User: What surface of the target does this binder cover?

Reply: The binder, a nanobody, covers a patch of helices and flanking loops on a DinB family protein from a Candidatus Bathyarchaeota archaeon. The structures and all effects on binding come from computation, with nothing measured in an assay.

User: Here are the sequences, numbered sequentially along each chain, without an antibody numbering scheme.

Target: MSGKVSLMKRFAEIAFERFDEAMKNISKEEVDWQPMEEANSIRWILTHLSQQWNVGIPRILKGDPEFKPEGWPADYVGRSCSFEKLMDDLKNGKNAVLRGLEELDPAELEAEIPLWGGTRKREYGLLIYLSEIYHHEGQIAYLRGAIRRRRQTDEHFPT

Starting binder: QVKLEESGGGLVQAGGSLRLSCAASGSISSIANMGWFRQAPGKEREFVADIYWMEGFIYYADSVKGRFTIYRDNYKNTVYLQMNSLKPEDTAVYYCNANGLYDLLHYWGQGTQVTVSS

The predicted pose of the binder on its target:
């Protein structure tokens, strides 16, 4: 197997490991908490990532800019769905990404594909979306830290 | 300070057309997506259309598909909504919305009234 494909898979695995740690024991109440009216909650982050994993990355892996899963909603990101459905979507998306990377031929990483209104190497598109996992993991971890600090100092703060 | 400014609303007869625009100004340096919601009197605000900035993905609510077109200006942080074949049920205040990728904030405009007469 190409060293590039193996490295890409390892990068994705580390990203998901960090994401899973940031999400450890997350509750429904944490997901919808907003630090202020103008701030997006963890729900926005999770639906944003879920769309990247279930739609964005598969488009890159397939080289098909029109792909989407059957029944994928037009207004998915930031919309309310049950906590259970959101967790299921994340799980399914993660598994689809990891499976797609396992099946990737090394030559396909350097292939140019239609991407984002132009033409890009598949590896570039994959790196952009995989790097967003690290970015948003940091945001999730910070928000959960804020929730924890508020719970310790404000007895009326929701759990 | 980021500001979203809508324009283009007004009164139009059923079957007519309007074009809304929304310009983002200020320090929004990395837009994730930008789009439109609407709110009719006595109803909850509802999604209309959205465009993802980097990807160019476009999404429409089913109720407007085929009649409305969202697009952006490649040179500025501006999004447009071309509304054709307008119906009385399209009457609402239309709000521009943007989400910042790095600041994790959402932004709303003040709204522009669209009124479609029978």
């Amino acid at each position: 197997m190409s060293g590039k494909v193996s490295l890409m898979k390892r990068f994705a695995e580390i990203a998901f490991e960090r994401f899973d740690e940031a999400m450890k024991n997350i509750s429904k109440e944490e997901v919808d908490w907003q630090p202020m009216e103008e701030a997006n909650s963890i729900r926005w982050i999770l639906t944003h990532l879920s769309q990247q994993w279930n739609v964005g990355i598969p488009r890159i892996l397939k080289g098909d800019p029109e792909f989407k899963p059957e029944g994928w909603p037009a207004d998915y990101v930031g919309r309310s769905c049950s906590f259970e459905k959101l967790m299921d979507d994340l799980k399914n998306g993660k598994n689809a990404v990891l499976r797609g990377l396992e099946e990737l031929d090394p030559a396909e990483l350097e292939a140019e594909i239609p991407l984002w209104g132009g033409t890009r190497k598949r590896e570039y598109g994959l790196l952009i979306y995989l790097s967003e996992i690290y970015h948003h993991e940091g945001q999730i971890a910070y928000l959960r830290g804020a929730i924890r600090r508020r719970r310790q100092t404000d007895e009326h703060f929701p759990t | 300070q980021v500001k979203l400014e809508e324009s283009g609303g007004g009164l139009v007869q059923a079957g007519g057309s309007l074009r809304l625009s929304c310009a983002a100004s200020g320090s929004i340096s990395s837009i994730a997506n930008m789009g439109w919601f609407r709110q009719a009197p006595g109803k909850e605000r509802e999604f209309v259309a959205d465009i993802y900035w980097m990807e160019g993905f476009i999404y429409y609510a089913d109720s407007v598909k085929g009649r409305f077109t969202i697009y952006r200006d490649n040179y500025k942080n501006t999004v447009y909504l071309q509304m054709n074949s307008l119906k009385p049920e399209d009457t609402a205040v239309y709000y521009c919305n943007a989400n910042g990728l790095y600041d994790l904030l959402h932004y709303w405009g003040q709204g522009t009234q669209v009124t479609v007469s029978s």

The first trial is E55H in the binder's CDR2. What happens?

Reply: E55 lies against target W116 and Y129 and hydrogen-bonds to Y129. The change is expected to reduce affinity, so the start remains the working design. Histidine finds no lasting partner and the binder shifts, perhaps because the ring cannot reproduce glutamate's reach to Y129.

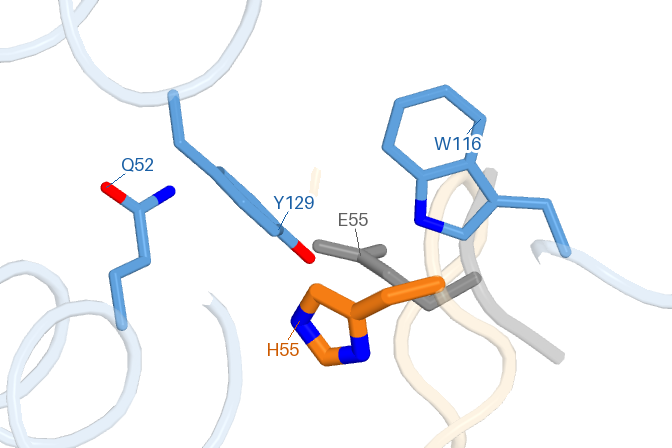
E55H near target W116 and Y129, with the old side chain gray, the new one orange and target residues blue. Only one of the repeated predictions is pictured each time, with dashes for its possible hydrogen bonds; some don't hold up in repeat predictions, and the text doesn't count them.

User: What about F57I/Y102D/L104W?

Reply: F57 in CDR2 touches target R59. In CDR3, Y102 meets target H135, while L104 pairs backbones with N40 and nestles against W44, I45 and Q139. The calculation strongly disfavors the combination and yields no reliable placement. Tryptophan may overfill leucine's space, but no change is isolated.

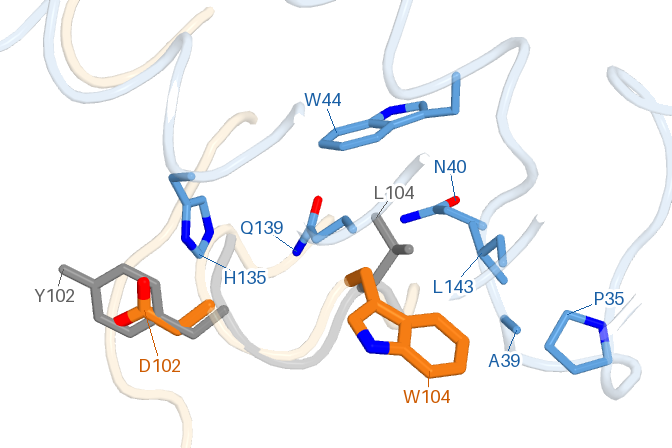
L104W and Y102D with target N40, W44, H135 and Q139.

User: And A32V/H106K?

Reply: A32 in CDR1 touches target W44. H106 in CDR3 hydrogen-bonds along the target's E37 to N40 loop. This variant is predicted to bind more tightly and becomes the working design. Valine also reaches target H48, lysine keeps the backbone bond to E38, and binder L101 gains contact with target H135. Added packing or a positive charge near the acidic loop could be responsible.

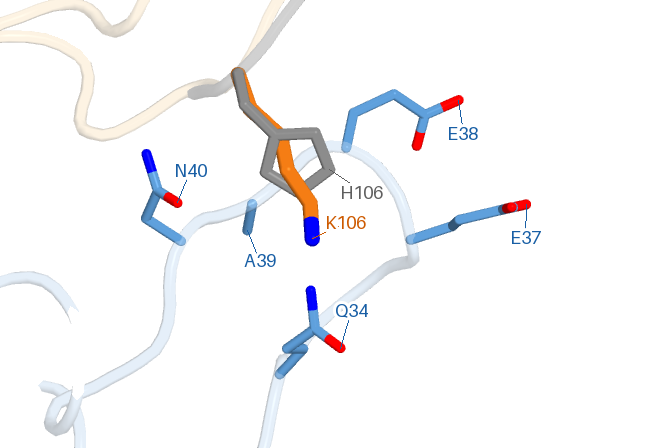
H106K beside target E37, E38, A39 and N40.

User: What does F57L do on its own?

Reply: F57 now rests on target Q51, V55, G56 and R59. Leucine is expected to enhance affinity and is carried forward. It contacts target Q51, V55 and K68, while binder N33 gains a hydrogen bond to target W44 and the backbone of binder E55 gains one to R59. Some contacts elsewhere lapse, but the smaller side chain may let the loops settle better.

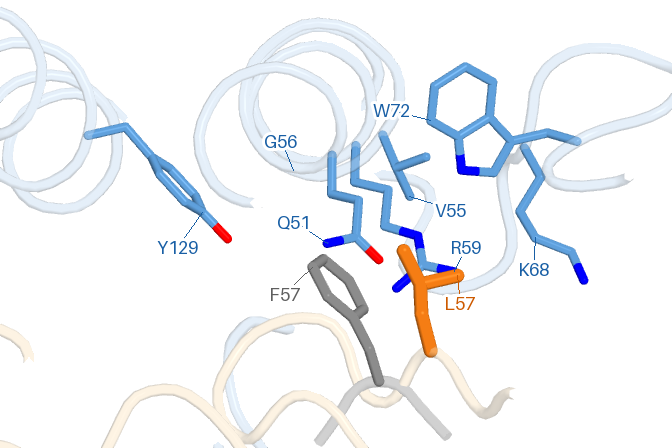
F57L among target Q51, V55, R59 and K68.

User: How does D50R fare?

Reply: D50, in CDR2, has no consistent target partner. With arginine, the design is predicted to bind much more weakly, and the change is dropped. R50 forms a salt bridge to target D75, but those new bonds from binder N33 and E55 disappear. A long cation near target R79 may disturb the fit more than the bridge can repay.

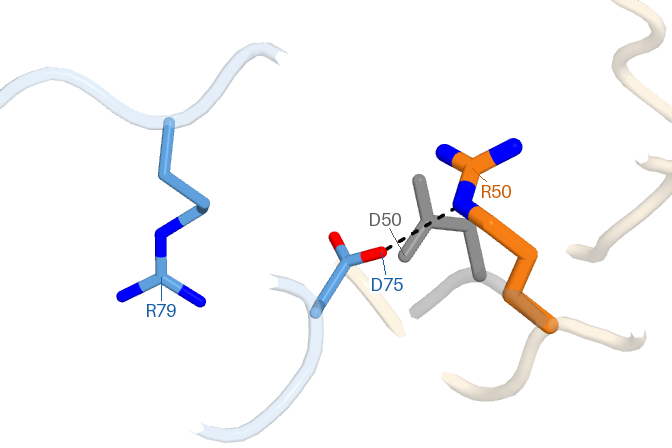
D50R with target D75 and R79.

User: What comes of L57G/Y59L/L101I?

Reply: L57 contacts target Q51, V55 and K68. Y59 in CDR2 hydrogen-bonds to target Q51 and touches Y76. L101 lies on target E132 and H135, its backbone bonding to H135 and Q139. The set is heavily disfavored by the calculation. Glycine loses contact, L59 lies on target D75, V77 and G78 without the Q51 bond, and I101 keeps only E132 and the backbone bonds. Any of these losses could contribute.

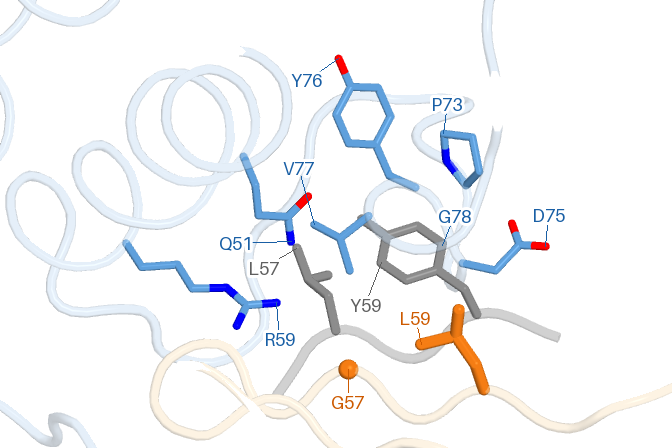
Y59L and L57G near target Q51, R59, D75 and V77.

User: And Y52W?

Reply: Y52, in CDR2, leans on target Q51. The calculation favors tryptophan, which joins the working design. It spreads across target W44, T47, H48, Q51 and V77, so its larger ring system probably covers helix surface that tyrosine leaves unfilled.

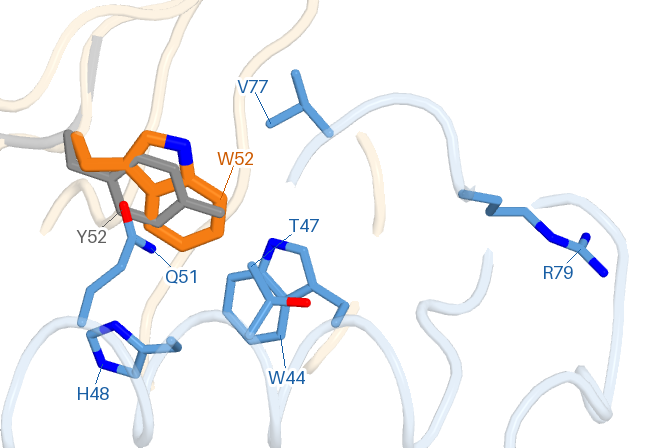
Y52W with target W44, T47, H48, Q51 and V77.

User: What about N33F/L101V?

Reply: N33 in CDR1 hydrogen-bonds to target W44, and L101 sits against target E132 and H135. The pair is expected to reduce affinity sharply, and no dependable complex emerges. Phenylalanine cannot make asparagine's side-chain bond, and valine is shorter than leucine, but their effects cannot be separated.

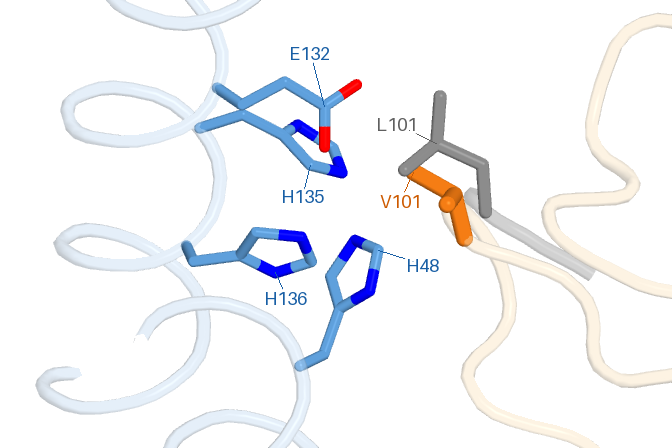
L101V near target H48, E132, H135 and H136.

User: How about W52L/Y102K?

Reply: W52 spans the target helix from W44 to Q51, and Y102 touches target H135. Much weaker binding is predicted. Leucine only grazes target Q51, and lysine only brushes H135 and Q139. Losing the broad ring at 52 is a plausible cause, though the change at 102 may share the blame.

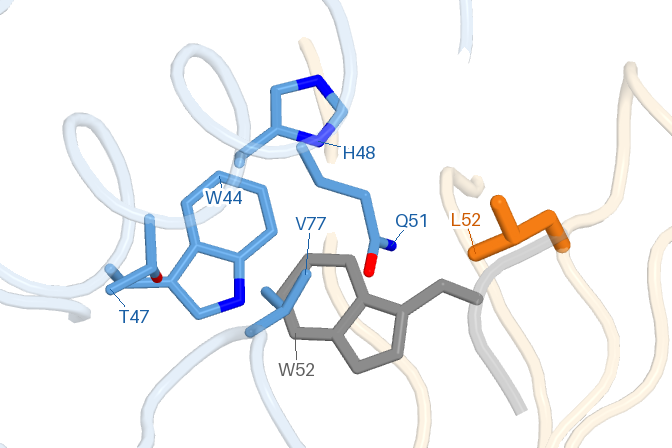
W52L facing target W44, T47, H48 and Q51.

User: What happens with Y59K/G100S?

Reply: Y59 now hydrogen-bonds to target Q51 and W72 and lies along A74, Y76 and V77. G100 in CDR3 skims target W44. The calculation strongly disfavors this pair and cannot place the binder with confidence. Lysine lacks tyrosine's flat ring, and serine might crowd a tight turn, so either could matter.

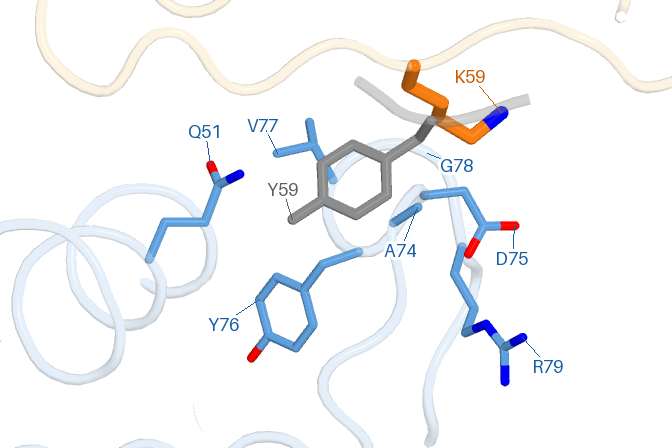
Y59K with target Q51, A74, Y76 and V77.

User: What if V32A restores the alanine?

Reply: V32 touches target W44 and H48. Predicted affinity is essentially unchanged, and the working design keeps valine. Alanine retains W44 but loses H48, while nearby hydrogen bonds rearrange. Valine's extra contact seems dispensable here. That hints that H106K drove the earlier gain, although the surrounding residues have since changed.

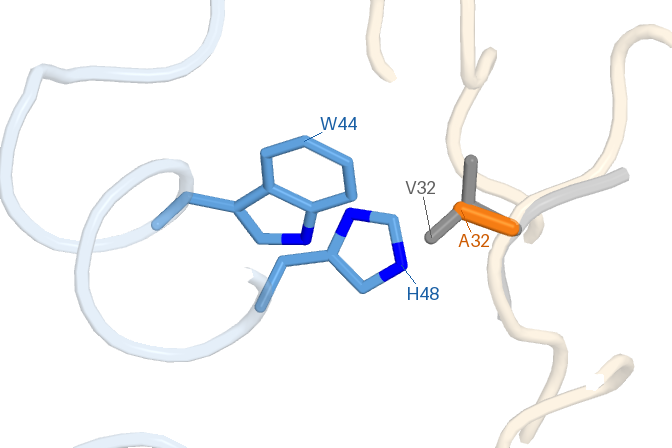
V32A beside target W44 and H48.

User: And W52Y/Y59I/L104I?

Reply: W52 covers the target helix, Y59 bonds to target Q51 and W72, and L104 fits against target W44, I45 and Q139. Together the changes are expected to reduce affinity greatly, leaving no trustworthy binding arrangement. The first undoes a favored change and the second removes a hydrogen-bonding ring, so this says little about isoleucine at 104 alone.

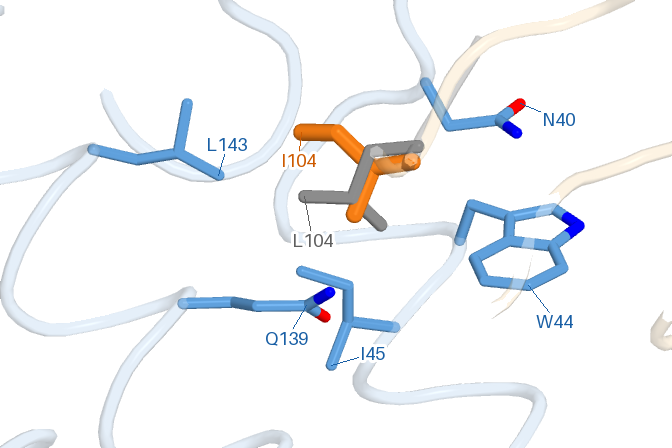
L104I among target N40, W44, I45 and Q139.

User: What does L101H do?

Reply: L101 contacts target E132 and H135, with backbone bonds to H135 and Q139. The calculation is indifferent to the change, and leucine stays. Histidine preserves the backbone bonds and adds hydrogen bonds to target E132, H135 and H136. Their benefit may be offset by the cost of stripping water from polar groups.

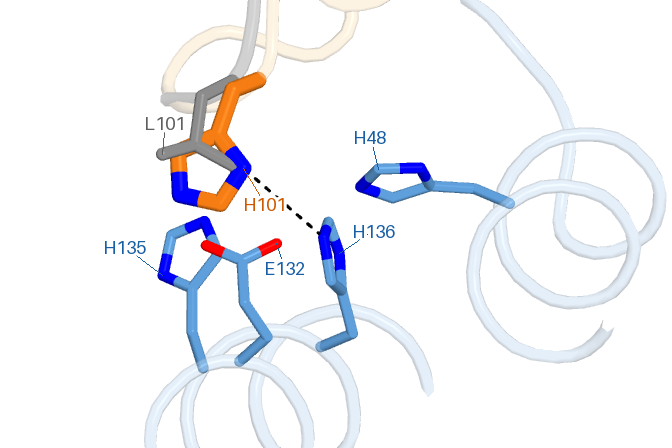
L101H with target E132, H135 and H136.

User: How does Y59R fare?

Reply: Y59 bonds to target Q51 and W72 and rests on the loop from A74 to V77. This variant is predicted to bind far more weakly. Arginine makes only glancing contact with target Q51, A74 and V77, and binder N33 and W52 both lose target W44. Tyrosine therefore seems to help seat the neighboring residues too.

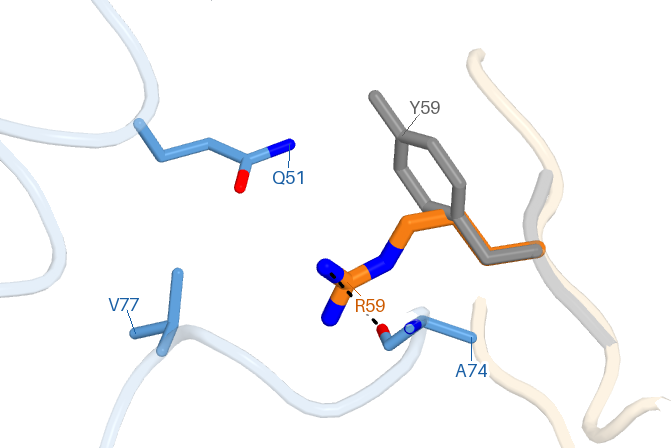
Y59R near target Q51, A74 and V77, with the old binder laid onto the new pose.

User: What about S30E/N97E/D103T?

Reply: S30 in CDR1, and N97 and D103 in CDR3, all lack a persistent target contact. The combination is expected to enhance affinity and becomes the working design. E97 forms a salt bridge with target R79, as does binder D50, while E30 and T103 stay out of contact. Pairing acids with that arginine is the likeliest explanation, though N97E is not tried alone.

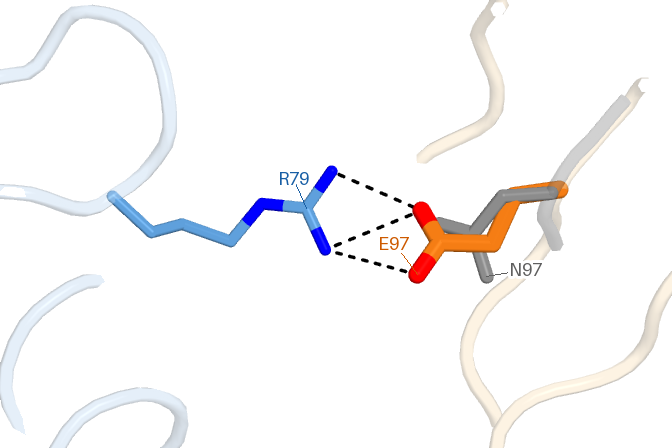
N97E beside target R79.

User: And K106R?

Reply: K106 pairs backbones with target E38 and touches E38 and N40. Predicted binding stays about level, so lysine remains. Arginine keeps the backbone bond and the N40 contact, but brings its positive charge near target R79. The shared backbone bond may matter more than which basic side chain is present.

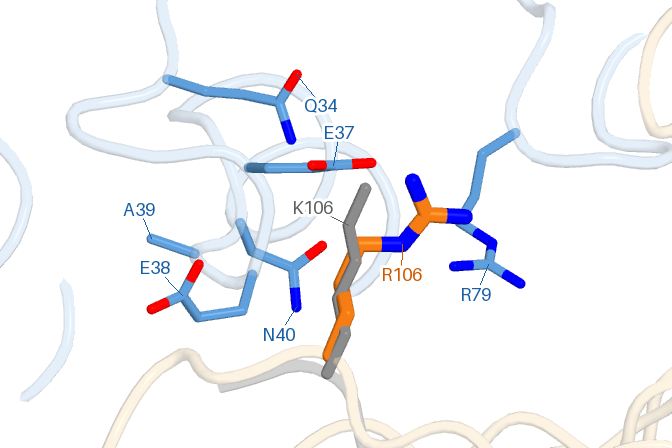
K106R with target E38, N40 and R79.

User: What happens with Y59W?

Reply: Y59 bonds to target Q51 and W72 and contacts Y76 and V77. Tryptophan is strongly disfavored by the calculation. It lies along the target loop from P73 to V77 but makes neither hydrogen bond, and binder D50 loses its bridge to target R79. Being aromatic is apparently not enough, as the site seems to need tyrosine's size and hydroxyl.

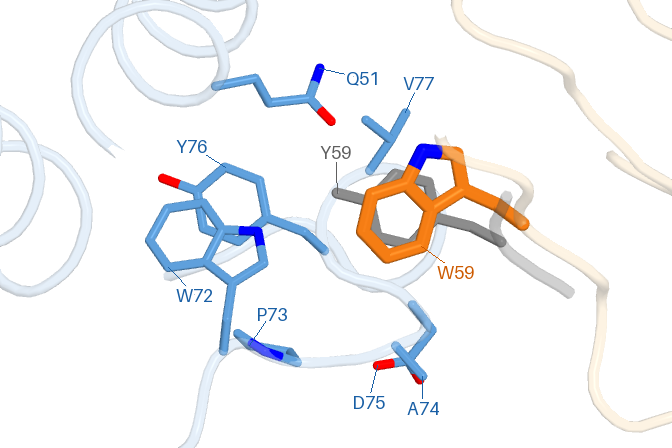
Y59W with target Q51, W72 and the loop from P73 to V77.

User: And W52Y/L57F?

Reply: W52 contacts target W44, T47, H48, Q51 and R79, and L57 meets target Q51, V55 and K68. Restoring both starting residues is expected to reduce affinity substantially. Y52 gains a hydrogen bond to target Q51 but loses W44, T47 and H48, F57 trades K68 for R59, and binder D50 loses its salt bridge. This agrees with each forward change being favored separately.

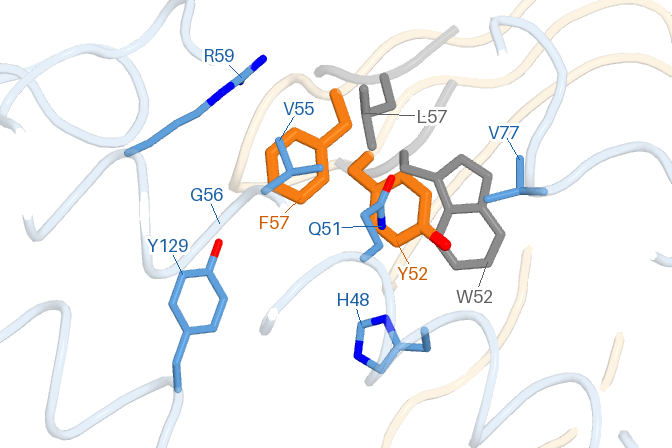
W52Y and L57F near target H48, Q51, V55 and R59.

User: Which design comes out best overall?

Reply: The working design, carrying S30E/A32V/Y52W/F57L/N97E/D103T/H106K. It is predicted to bind far more tightly than the start, with a confidently modelled interface.

Its sequence is: QVKLEESGGGLVQAGGSLRLSCAASGSISEIVNMGWFRQAPGKEREFVADIWWMEGLIYYADSVKGRFTIYRDNYKNTVYLQMNSLKPEDTAVYYCEANGLYTLLKYWGQGTQVTVSS

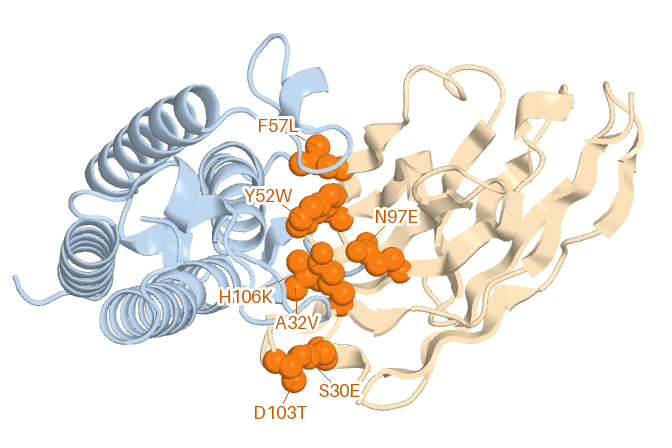
The whole final complex, target pale blue and binder pale orange, with side chains that differ from the start as orange spheres.

User: What does this target want from a binder?

Reply: The predictions favor CDR2 side chains fitted around target Q51: a broad tryptophan at binder position 52 reaching to W44 and H48, leucine over phenylalanine at 57, and tyrosine at 59 bonding to Q51 and W72. They prefer glutamate to histidine at 55, facing target Y129, and appear to favor acids at 50 and 97 around target R79.

Binder N33 and L104 flank target W44 and are best left in place, though neither is changed alone. Backbone bonds from binder 101, 104 and 106 hold CDR3 against the target. There is some latitude, with alanine or valine at 32, leucine or histidine at 101, and lysine or arginine at 106.

The predictions argue against replacing Y59, shrinking W52 or putting arginine at 50, and against adding a salt bridge or hydrogen bond at the expense of the surrounding fit.